The surface this nanobody covered was a patch of short strands and a neighboring proline- and glycine-rich loop. The target was the hypervirulence associated protein TUDOR domain-containing protein from Enterobacterales, possibly just one domain of it.

Target sequence: MTFKLGDEVSWISSASGITKKKIGNVVDVIAPGVSVHKSKFKDDLDASTIPRKEESYVVCVGPRPGSRAKPKYYWPRVSALSLHKDK

Starting nanobody: EVQLVESGGGLVQAGGSLGLSCSASGLTVDYYNHGWYRQAPGKQREFVARINVPGVIQYADTVKGRFTISRDNAKNTVYLQMNSLKPEDTAVYYCSSRWILDDPYWGQGTLVTVSS

Here is the predicted structure of the unmutated complex.
Amino acid sequence: MTFKLGDEVSWISSASGITKKKIGNVVDVIAPGVSVHKSKFKDDLDASTIPRKEESYVVCVGPRPGSRAKPKYYWPRVSALSLHKDK
Amino acid sequence: EVQLVESGGGLVQAGGSLGLSCSASGLTVDYYNHGWYRQAPGKQREFVARINVPGVIQYADTVKGRFTISRDNAKNTVYLQMNSLKPEDTAVYYCSSRWILDDPYWGQGTLVTVSS
Repeated sequence: MTFKLGDEVSWISSASGITKKKIGNVVDVIAPGVSVHKSKFKDDLDASTIPRKEESYVVCVGPRPGSRAKPKYYWPRVSALSLHKDK
Repeated sequence: EVQLVESGGGLVQAGGSLGLSCSASGLTVDYYNHGWYRQAPGKQREFVARINVPGVIQYADTVKGRFTISRDNAKNTVYLQMNSLKPEDTAVYYCSSRWILDDPYWGQGTLVTVSS
């Protein structure tokens, strides 16, 4: 499954036994075999540096408007991503 | 508190140009989707242009080639440059900002009048 810049995507993550749905925007497309260190978001990611064999995506989860929080950036496995559809 | 304030509207002759600004506070413009919409008297509000989080742009067919949306994170402002204006472009223009999980925020609007 492939995505494009600006796609609204979702995935499920777990921490400490708690499962949470994350929703964000695709902000970068990483070519197969390319290190995520080549992304303009490299300093915003807390992720493995091992290149993937398929196209992958950096996803930005923006803060709620009015919040002083910084956006968070993720490099999810493509198999975990779905287009976000509420309706 | 989020605020969007449009400016730059006015009266212009057909064929002329205007630049609109949308000054944002309470949000950083690069982190949200932004759009321009317009409403002529007696008509429904219609889409004009949008720019999403990574910077992908879309225009309504009626303005494509004449209008340009942009944003400037340093000034926290979204812009709409309008060239080759026609009388049918006369409307109140609204800036909109949307976080993926919220209803859009709207400005108060700025009036653009294009005379023949």

Numbering runs sequentially along each chain, not by an antibody scheme. Every structure here, and every gain, loss or lack of effect, is a computational estimate rather than a measurement. Each step applied swaps to the baseline, the best nanobody so far.

The first step changed Trp99 to Met and Asp102 to Val in CDR3, and the modelled interface deteriorated sharply. Trp99 had lain along the target's Gly62 to Pro65 stretch, hydrogen bonding to the Gly62 and Pro63 backbone, while Asp102 only grazed Pro65. The variant had no reliable pose. Losing the ring was a plausible cause, though the two swaps were not separated.

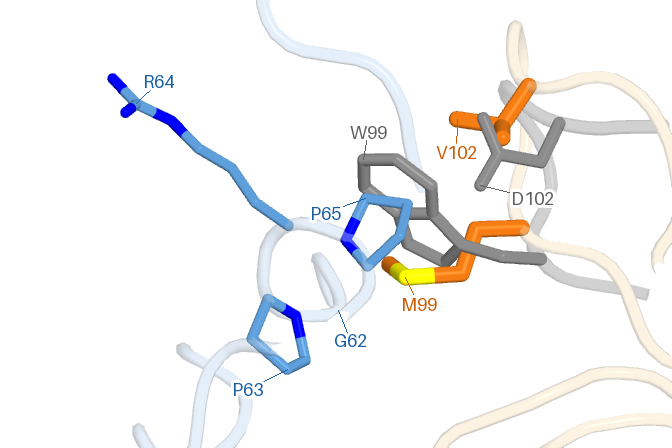
Trp99 to Met and Asp102 to Val near target Gly62 to Pro65, with old side chains gray, new ones orange and target residues blue. Throughout, dashed lines are the polar contacts of just the one model drawn; a bond that most other predictions lack is treated as absent in the text.

Tyr31 to Ser, in CDR1, was predicted to bind far worse. The tyrosine had rested against target Pro63 and Pro71. Small, polar serine probably offered those nonpolar rings too little, and no dependable placement emerged.

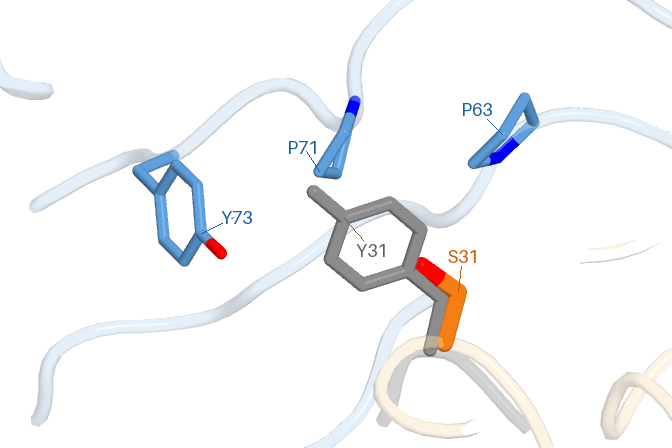
Tyr31 to Ser, overlaid on the baseline pose, with target Pro63, Pro71 and Tyr73.

Next door, Tyr32 to Val was computed to be strongly unfavorable. Tyr32 had hydrogen bonded to the target's Pro63 backbone and leaned on Pro65. Valine has neither the reach nor a hydroxyl, which may explain why the pose became uncertain.

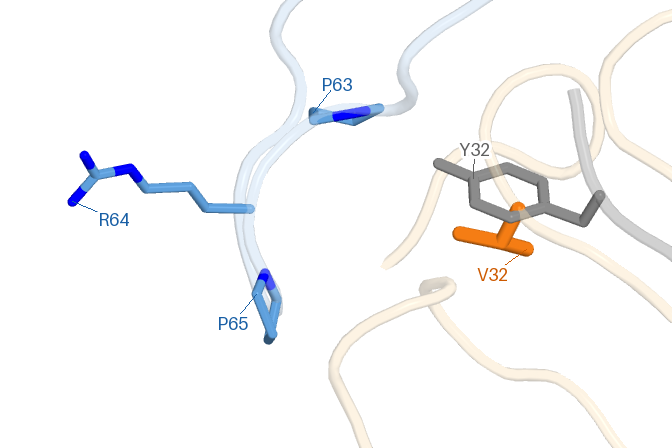
Tyr32 to Val beside target Pro63, Arg64 and Pro65.

Trp99 to Leu, made alone, was predicted to weaken binding greatly, leaving no credible complex. Leucine kept hydrophobic bulk but lacked the flat ring and hydrogen bond donor that had met target Gly62 to Pro65. Greasiness alone was apparently insufficient.

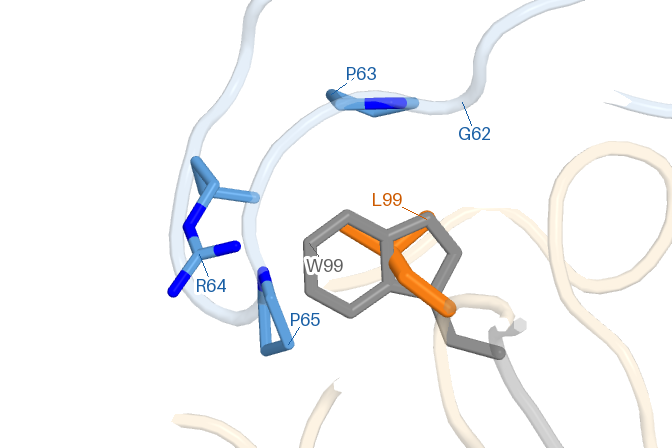
Trp99 to Leu against target Gly62 to Pro65.

With Asn52 to His in CDR2, the modelled interface deteriorated severely. Asn52 had only brushed target Leu5 and Gly6, and the variant could not be placed reliably, so the contacts did not explain so large a loss.

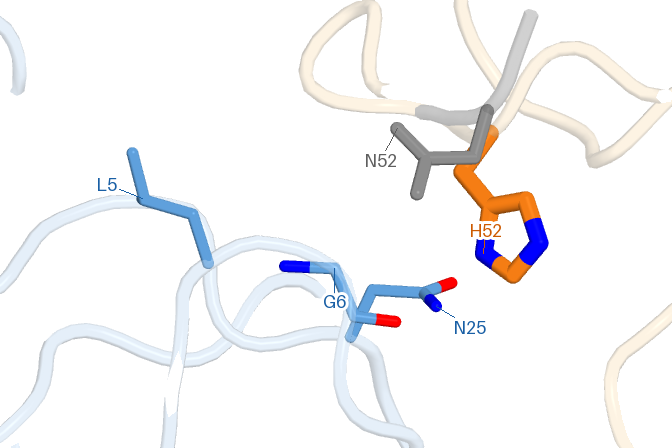
Asn52 to His near target Leu5, Gly6 and Asn25.

Changing Val53 to Ala and Pro54 to Ala together was predicted to diminish binding drastically. In CDR2, Val53 had touched target Asn25, and Pro54 had nestled against Leu5, Gly6 and Val27. No firm pose remained. Reduced packing or a looser loop could have been responsible, with neither swap singled out.

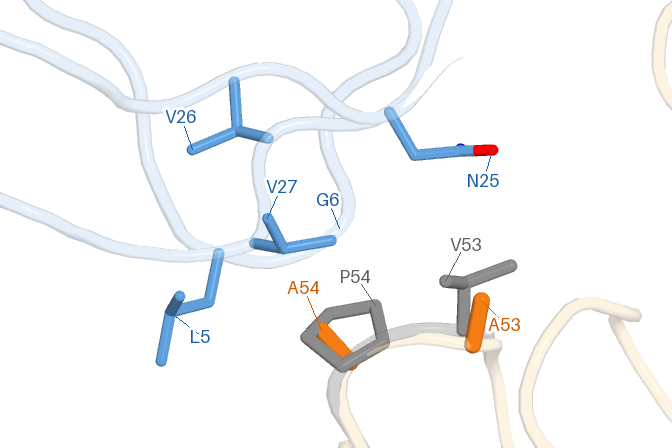
Val53 to Ala and Pro54 to Ala, overlaid on the baseline pose, with target Leu5, Gly6, Asn25 and Val27.

His34 to Arg in CDR1, with Leu101 to Gly in CDR3, was computed to be roughly neutral and was not kept. Neither residue at 34 held a steady target contact, and glycine gave up leucine's contact with target Ile23. The binder's Tyr31 gained Cys60 and Gly62, while the Val2 contact with Pro65 and the hydrogen bonds from Gly26 to Gly66 and Tyr32 to Pro63 disappeared. Leu101 thus looked dispensable, at least in this pairing.

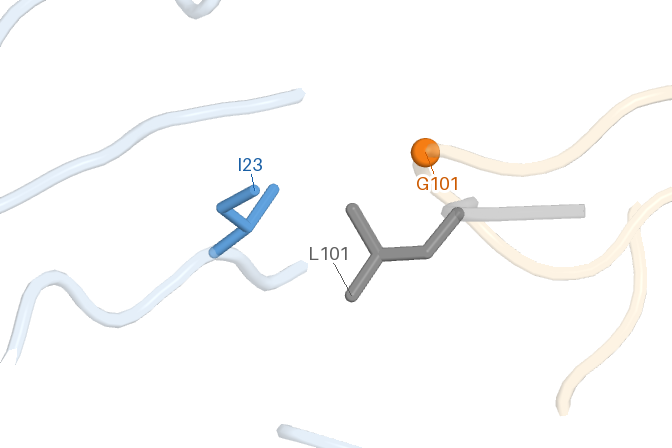
Leu101 to Gly beside target Ile23.

Val53 to Ile was predicted to bind worse. Valine had sat against target Asn25, and one extra carbon may have crowded that spot, though the variant's pose was too uncertain to confirm it.

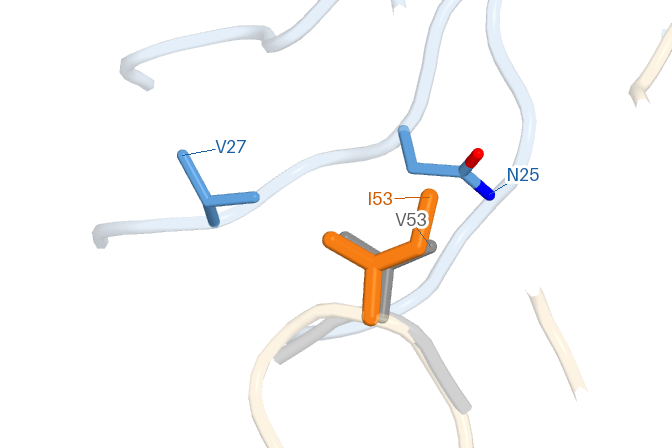
Val53 to Ile near target Asn25 and Val27.

Tyr32 to Gln made the modelled interface deteriorate heavily, with no trustworthy pose. Glutamine could in principle hydrogen bond to target Pro63, but it had no ring to lay on Pro65, suggesting that polarity alone could not replace tyrosine.

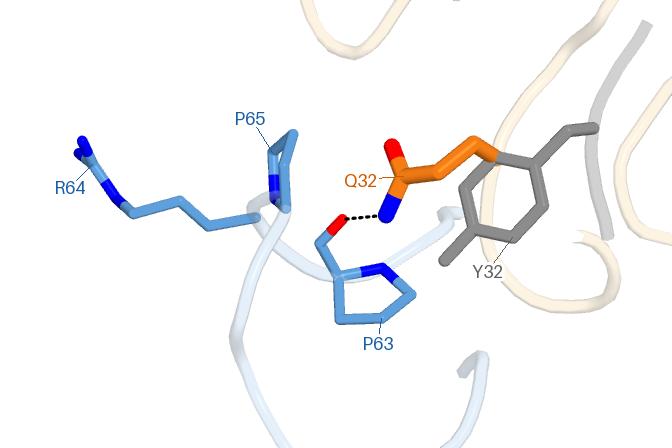
Tyr32 to Gln with target Pro63, Arg64 and Pro65.

The CDR3 pair Ile100 to Thr and Leu101 to Ile was computed to be unfavorable. Ile100 had covered target Glu8, Ile23 and Gly24, and Leu101 had shared Ile23. The variant's placement was unresolved. A hydroxyl on that packing surface might have been costly, but so might the altered branching at 101.

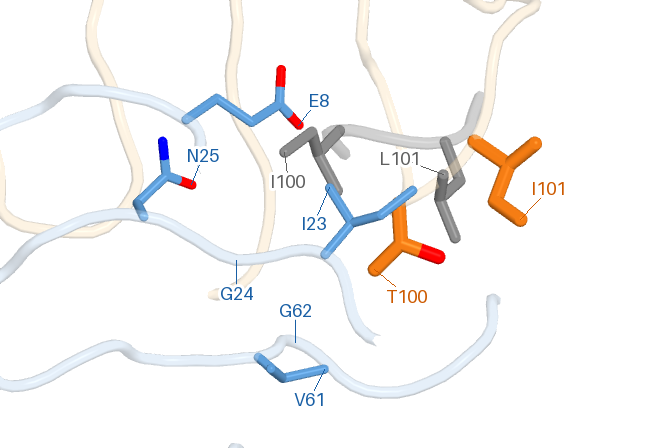
Ile100 to Thr and Leu101 to Ile near target Glu8, Ile23 and Gly24.

Tyr32 to Lys was predicted to weaken binding severely, again without a usable pose. A flexible, charged chain near target Arg64 was a poor stand-in for the ring on Pro65. Taken with valine and glutamine, it suggested that tyrosine's shape and its bond to Pro63 mattered together.

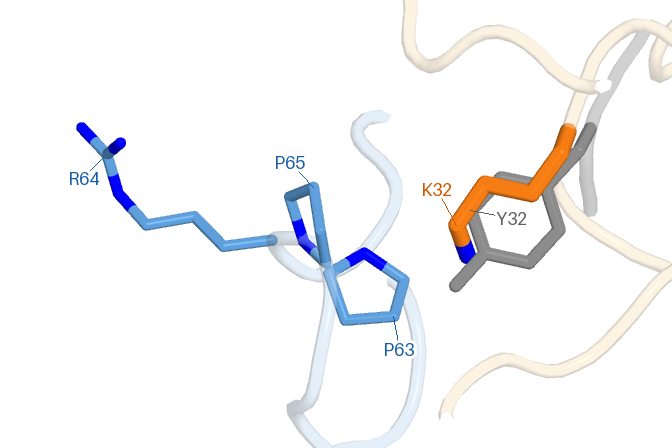
Tyr32 to Lys facing target Pro63, Arg64 and Pro65.

Tyr31 to Val left predicted binding about unchanged, so the baseline stood. Valine kept target Pro71 and traded Pro63 for Cys60 and Gly62. The binder's Leu101 picked up His84, while Trp99 stopped packing against Gly62. Compared with serine, this implied that position 31 needed nonpolar contact but not necessarily a ring.

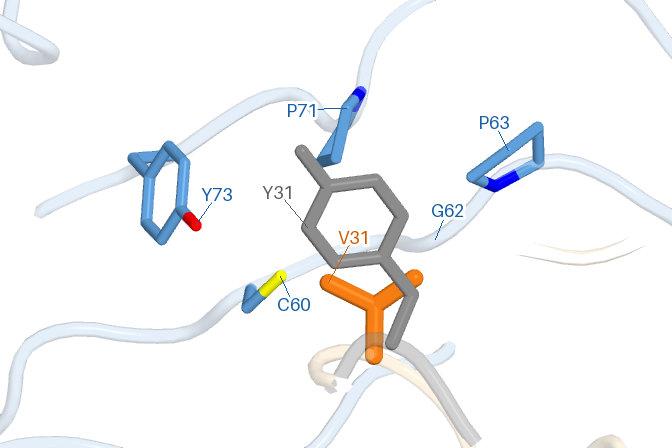
Tyr31 to Val among target Cys60, Gly62, Pro63 and Pro71.

Pro54 to Leu, combined with Arg98 to Glu in CDR3, was predicted to bind much worse. Pro54 had fitted against target Leu5, Gly6 and Val27, and Arg98 had formed a salt bridge with Glu8. No convincing complex formed. Facing one acid with another was a likely liability, but the lost proline could also have contributed.

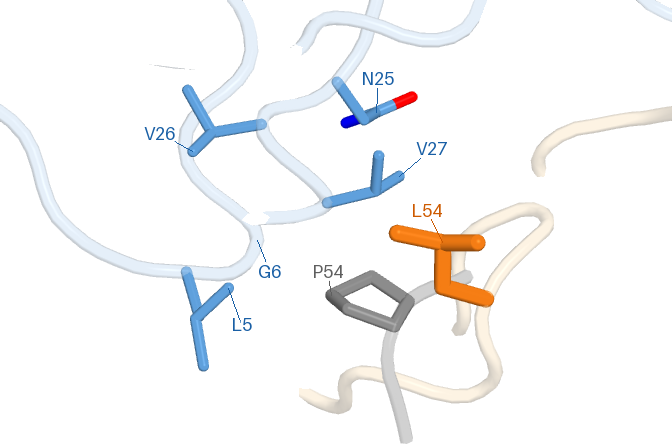
Pro54 to Leu near target Leu5, Gly6 and Val27.

With Gly26 to Arg in CDR1 and Trp99 to Tyr, the modelled interface improved, and both swaps entered the baseline. Arg26 kept the backbone-to-backbone hydrogen bond with target Gly66 and added packing there. Tyr99 still bonded to the Gly62 backbone and lay along Pro63, Arg64 and Pro65, though it lost the Pro63 bond and Gly62 packing. The binder's Asp103 also gained a salt bridge with Lys87. Unlike methionine and leucine, tyrosine preserved an aromatic ring with a donor, but the gain could not be assigned to either swap.

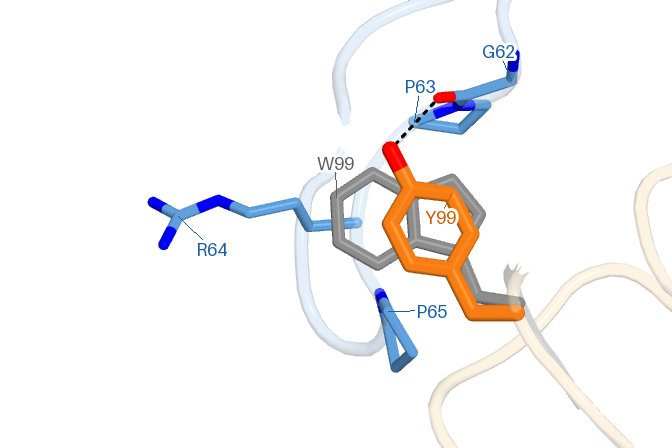
Trp99 to Tyr along target Gly62 to Pro65.

Leu101 to Phe was predicted to strengthen binding and was carried forward. Leucine had reached only target Ile23, whereas phenylalanine also met Glu8 and His84, and its backbone hydrogen bonded to Lys87. The binder's Tyr31 added Cys60 and Gly62, and Tyr99 settled against Gly62. The larger ring seemed to use surface that leucine had left uncovered.

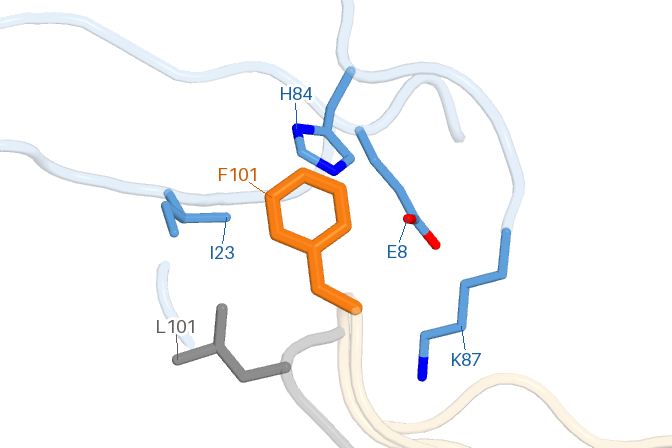
Leu101 to Phe with target Glu8, Ile23, His84 and Lys87.

Pro54 to Phe with Ile100 to Lys was computed to be highly unfavorable, yielding no secure pose. It put a bulky ring where proline had met target Leu5, Gly6 and Val27, and a charge where isoleucine had covered Glu8, Ile23 and Gly24. Either could have disrupted the fit, despite lysine's potential attraction to Glu8.

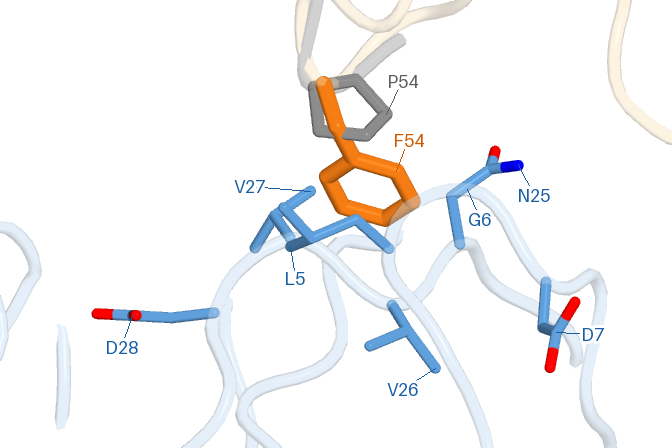
Pro54 to Phe, overlaid on the baseline pose, with target Leu5, Gly6 and Val27.

Ile100 to Val was predicted to boost binding and joined the baseline. Valine retained target Glu8, Ile23 and Gly24, while the neighboring Phe101 gained a backbone hydrogen bond to Glu8 and contacts with Val9 and Ser10. Trimming one carbon while staying nonpolar may have let CDR3 sit closer to that strand.

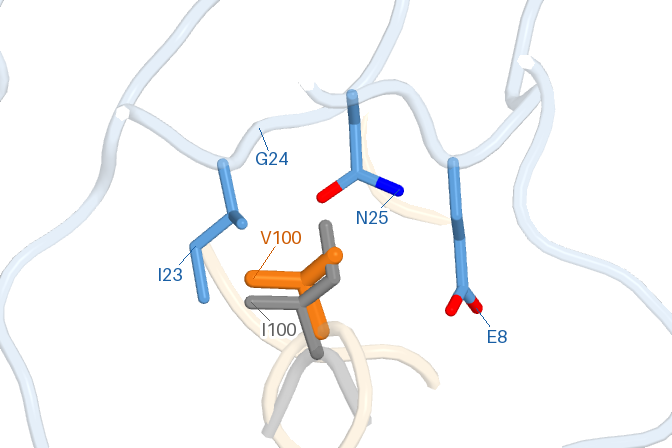
Ile100 to Val against target Glu8, Ile23 and Gly24.

Tyr31 to Ile with Asn33 to Gln, both in CDR1, was predicted to diminish binding greatly. In this baseline, Tyr31 had spanned target Cys60, Gly62, Pro63 and Pro71, and Asn33 had hydrogen bonded to Glu8. The variant lacked a reliable pose. Valine's earlier tolerance at 31 cast suspicion on the longer glutamine, but neither swap was tested alone.

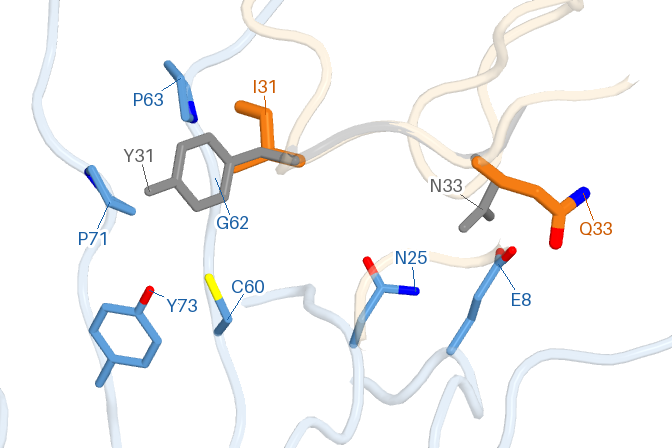
Tyr31 to Ile and Asn33 to Gln, overlaid on the baseline pose, with target Glu8, Cys60, Gly62, Pro63 and Pro71.

The best design overall carried Gly26 to Arg, Trp99 to Tyr, Ile100 to Val and Leu101 to Phe. It was predicted to bind far better than the starting nanobody, with a confidently modelled interface.

Final nanobody: EVQLVESGGGLVQAGGSLGLSCSASRLTVDYYNHGWYRQAPGKQREFVARINVPGVIQYADTVKGRFTISRDNAKNTVYLQMNSLKPEDTAVYYCSSRYVFDDPYWGQGTLVTVSS

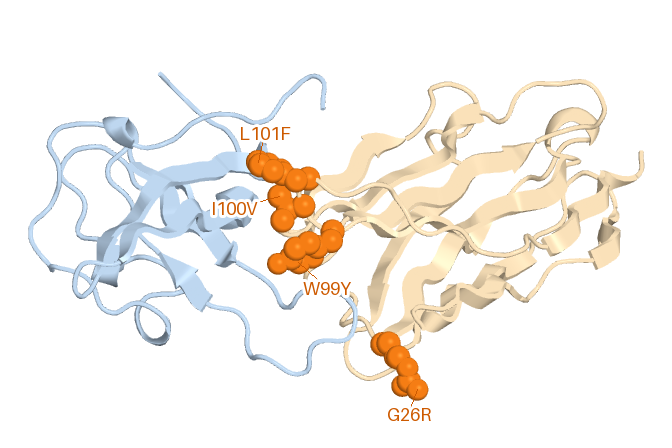
The final complex, target pale blue and binder pale orange, with side chains that differ from the start as orange spheres.

On the target's Gly62 to Pro65 loop, the predictions favored aromatic side chains able to hydrogen bond to backbone: tyrosine at binder position 32, and tyrosine or tryptophan at 99. Position 31 suited tyrosine or valine, and Arg26 bonded to Gly66 through its backbone. On the strands around target Glu8 and Ile23, they favored a small hydrophobic valine at 100 beside phenylalanine at 101, with Arg98 and Asn33 retained as polar partners for Glu8. Near target Leu5, Asn25 and Val27, they favored keeping Asn52, Val53 and Pro54.

The predictions argued against nonaromatic residues at 32 and 99, serine at 31, and larger side chains at 52 and 53. Replacing Pro54 or Asn33, reversing the charge at 98, and putting a polar residue at 100 also looked risky, although those were only tried alongside other swaps.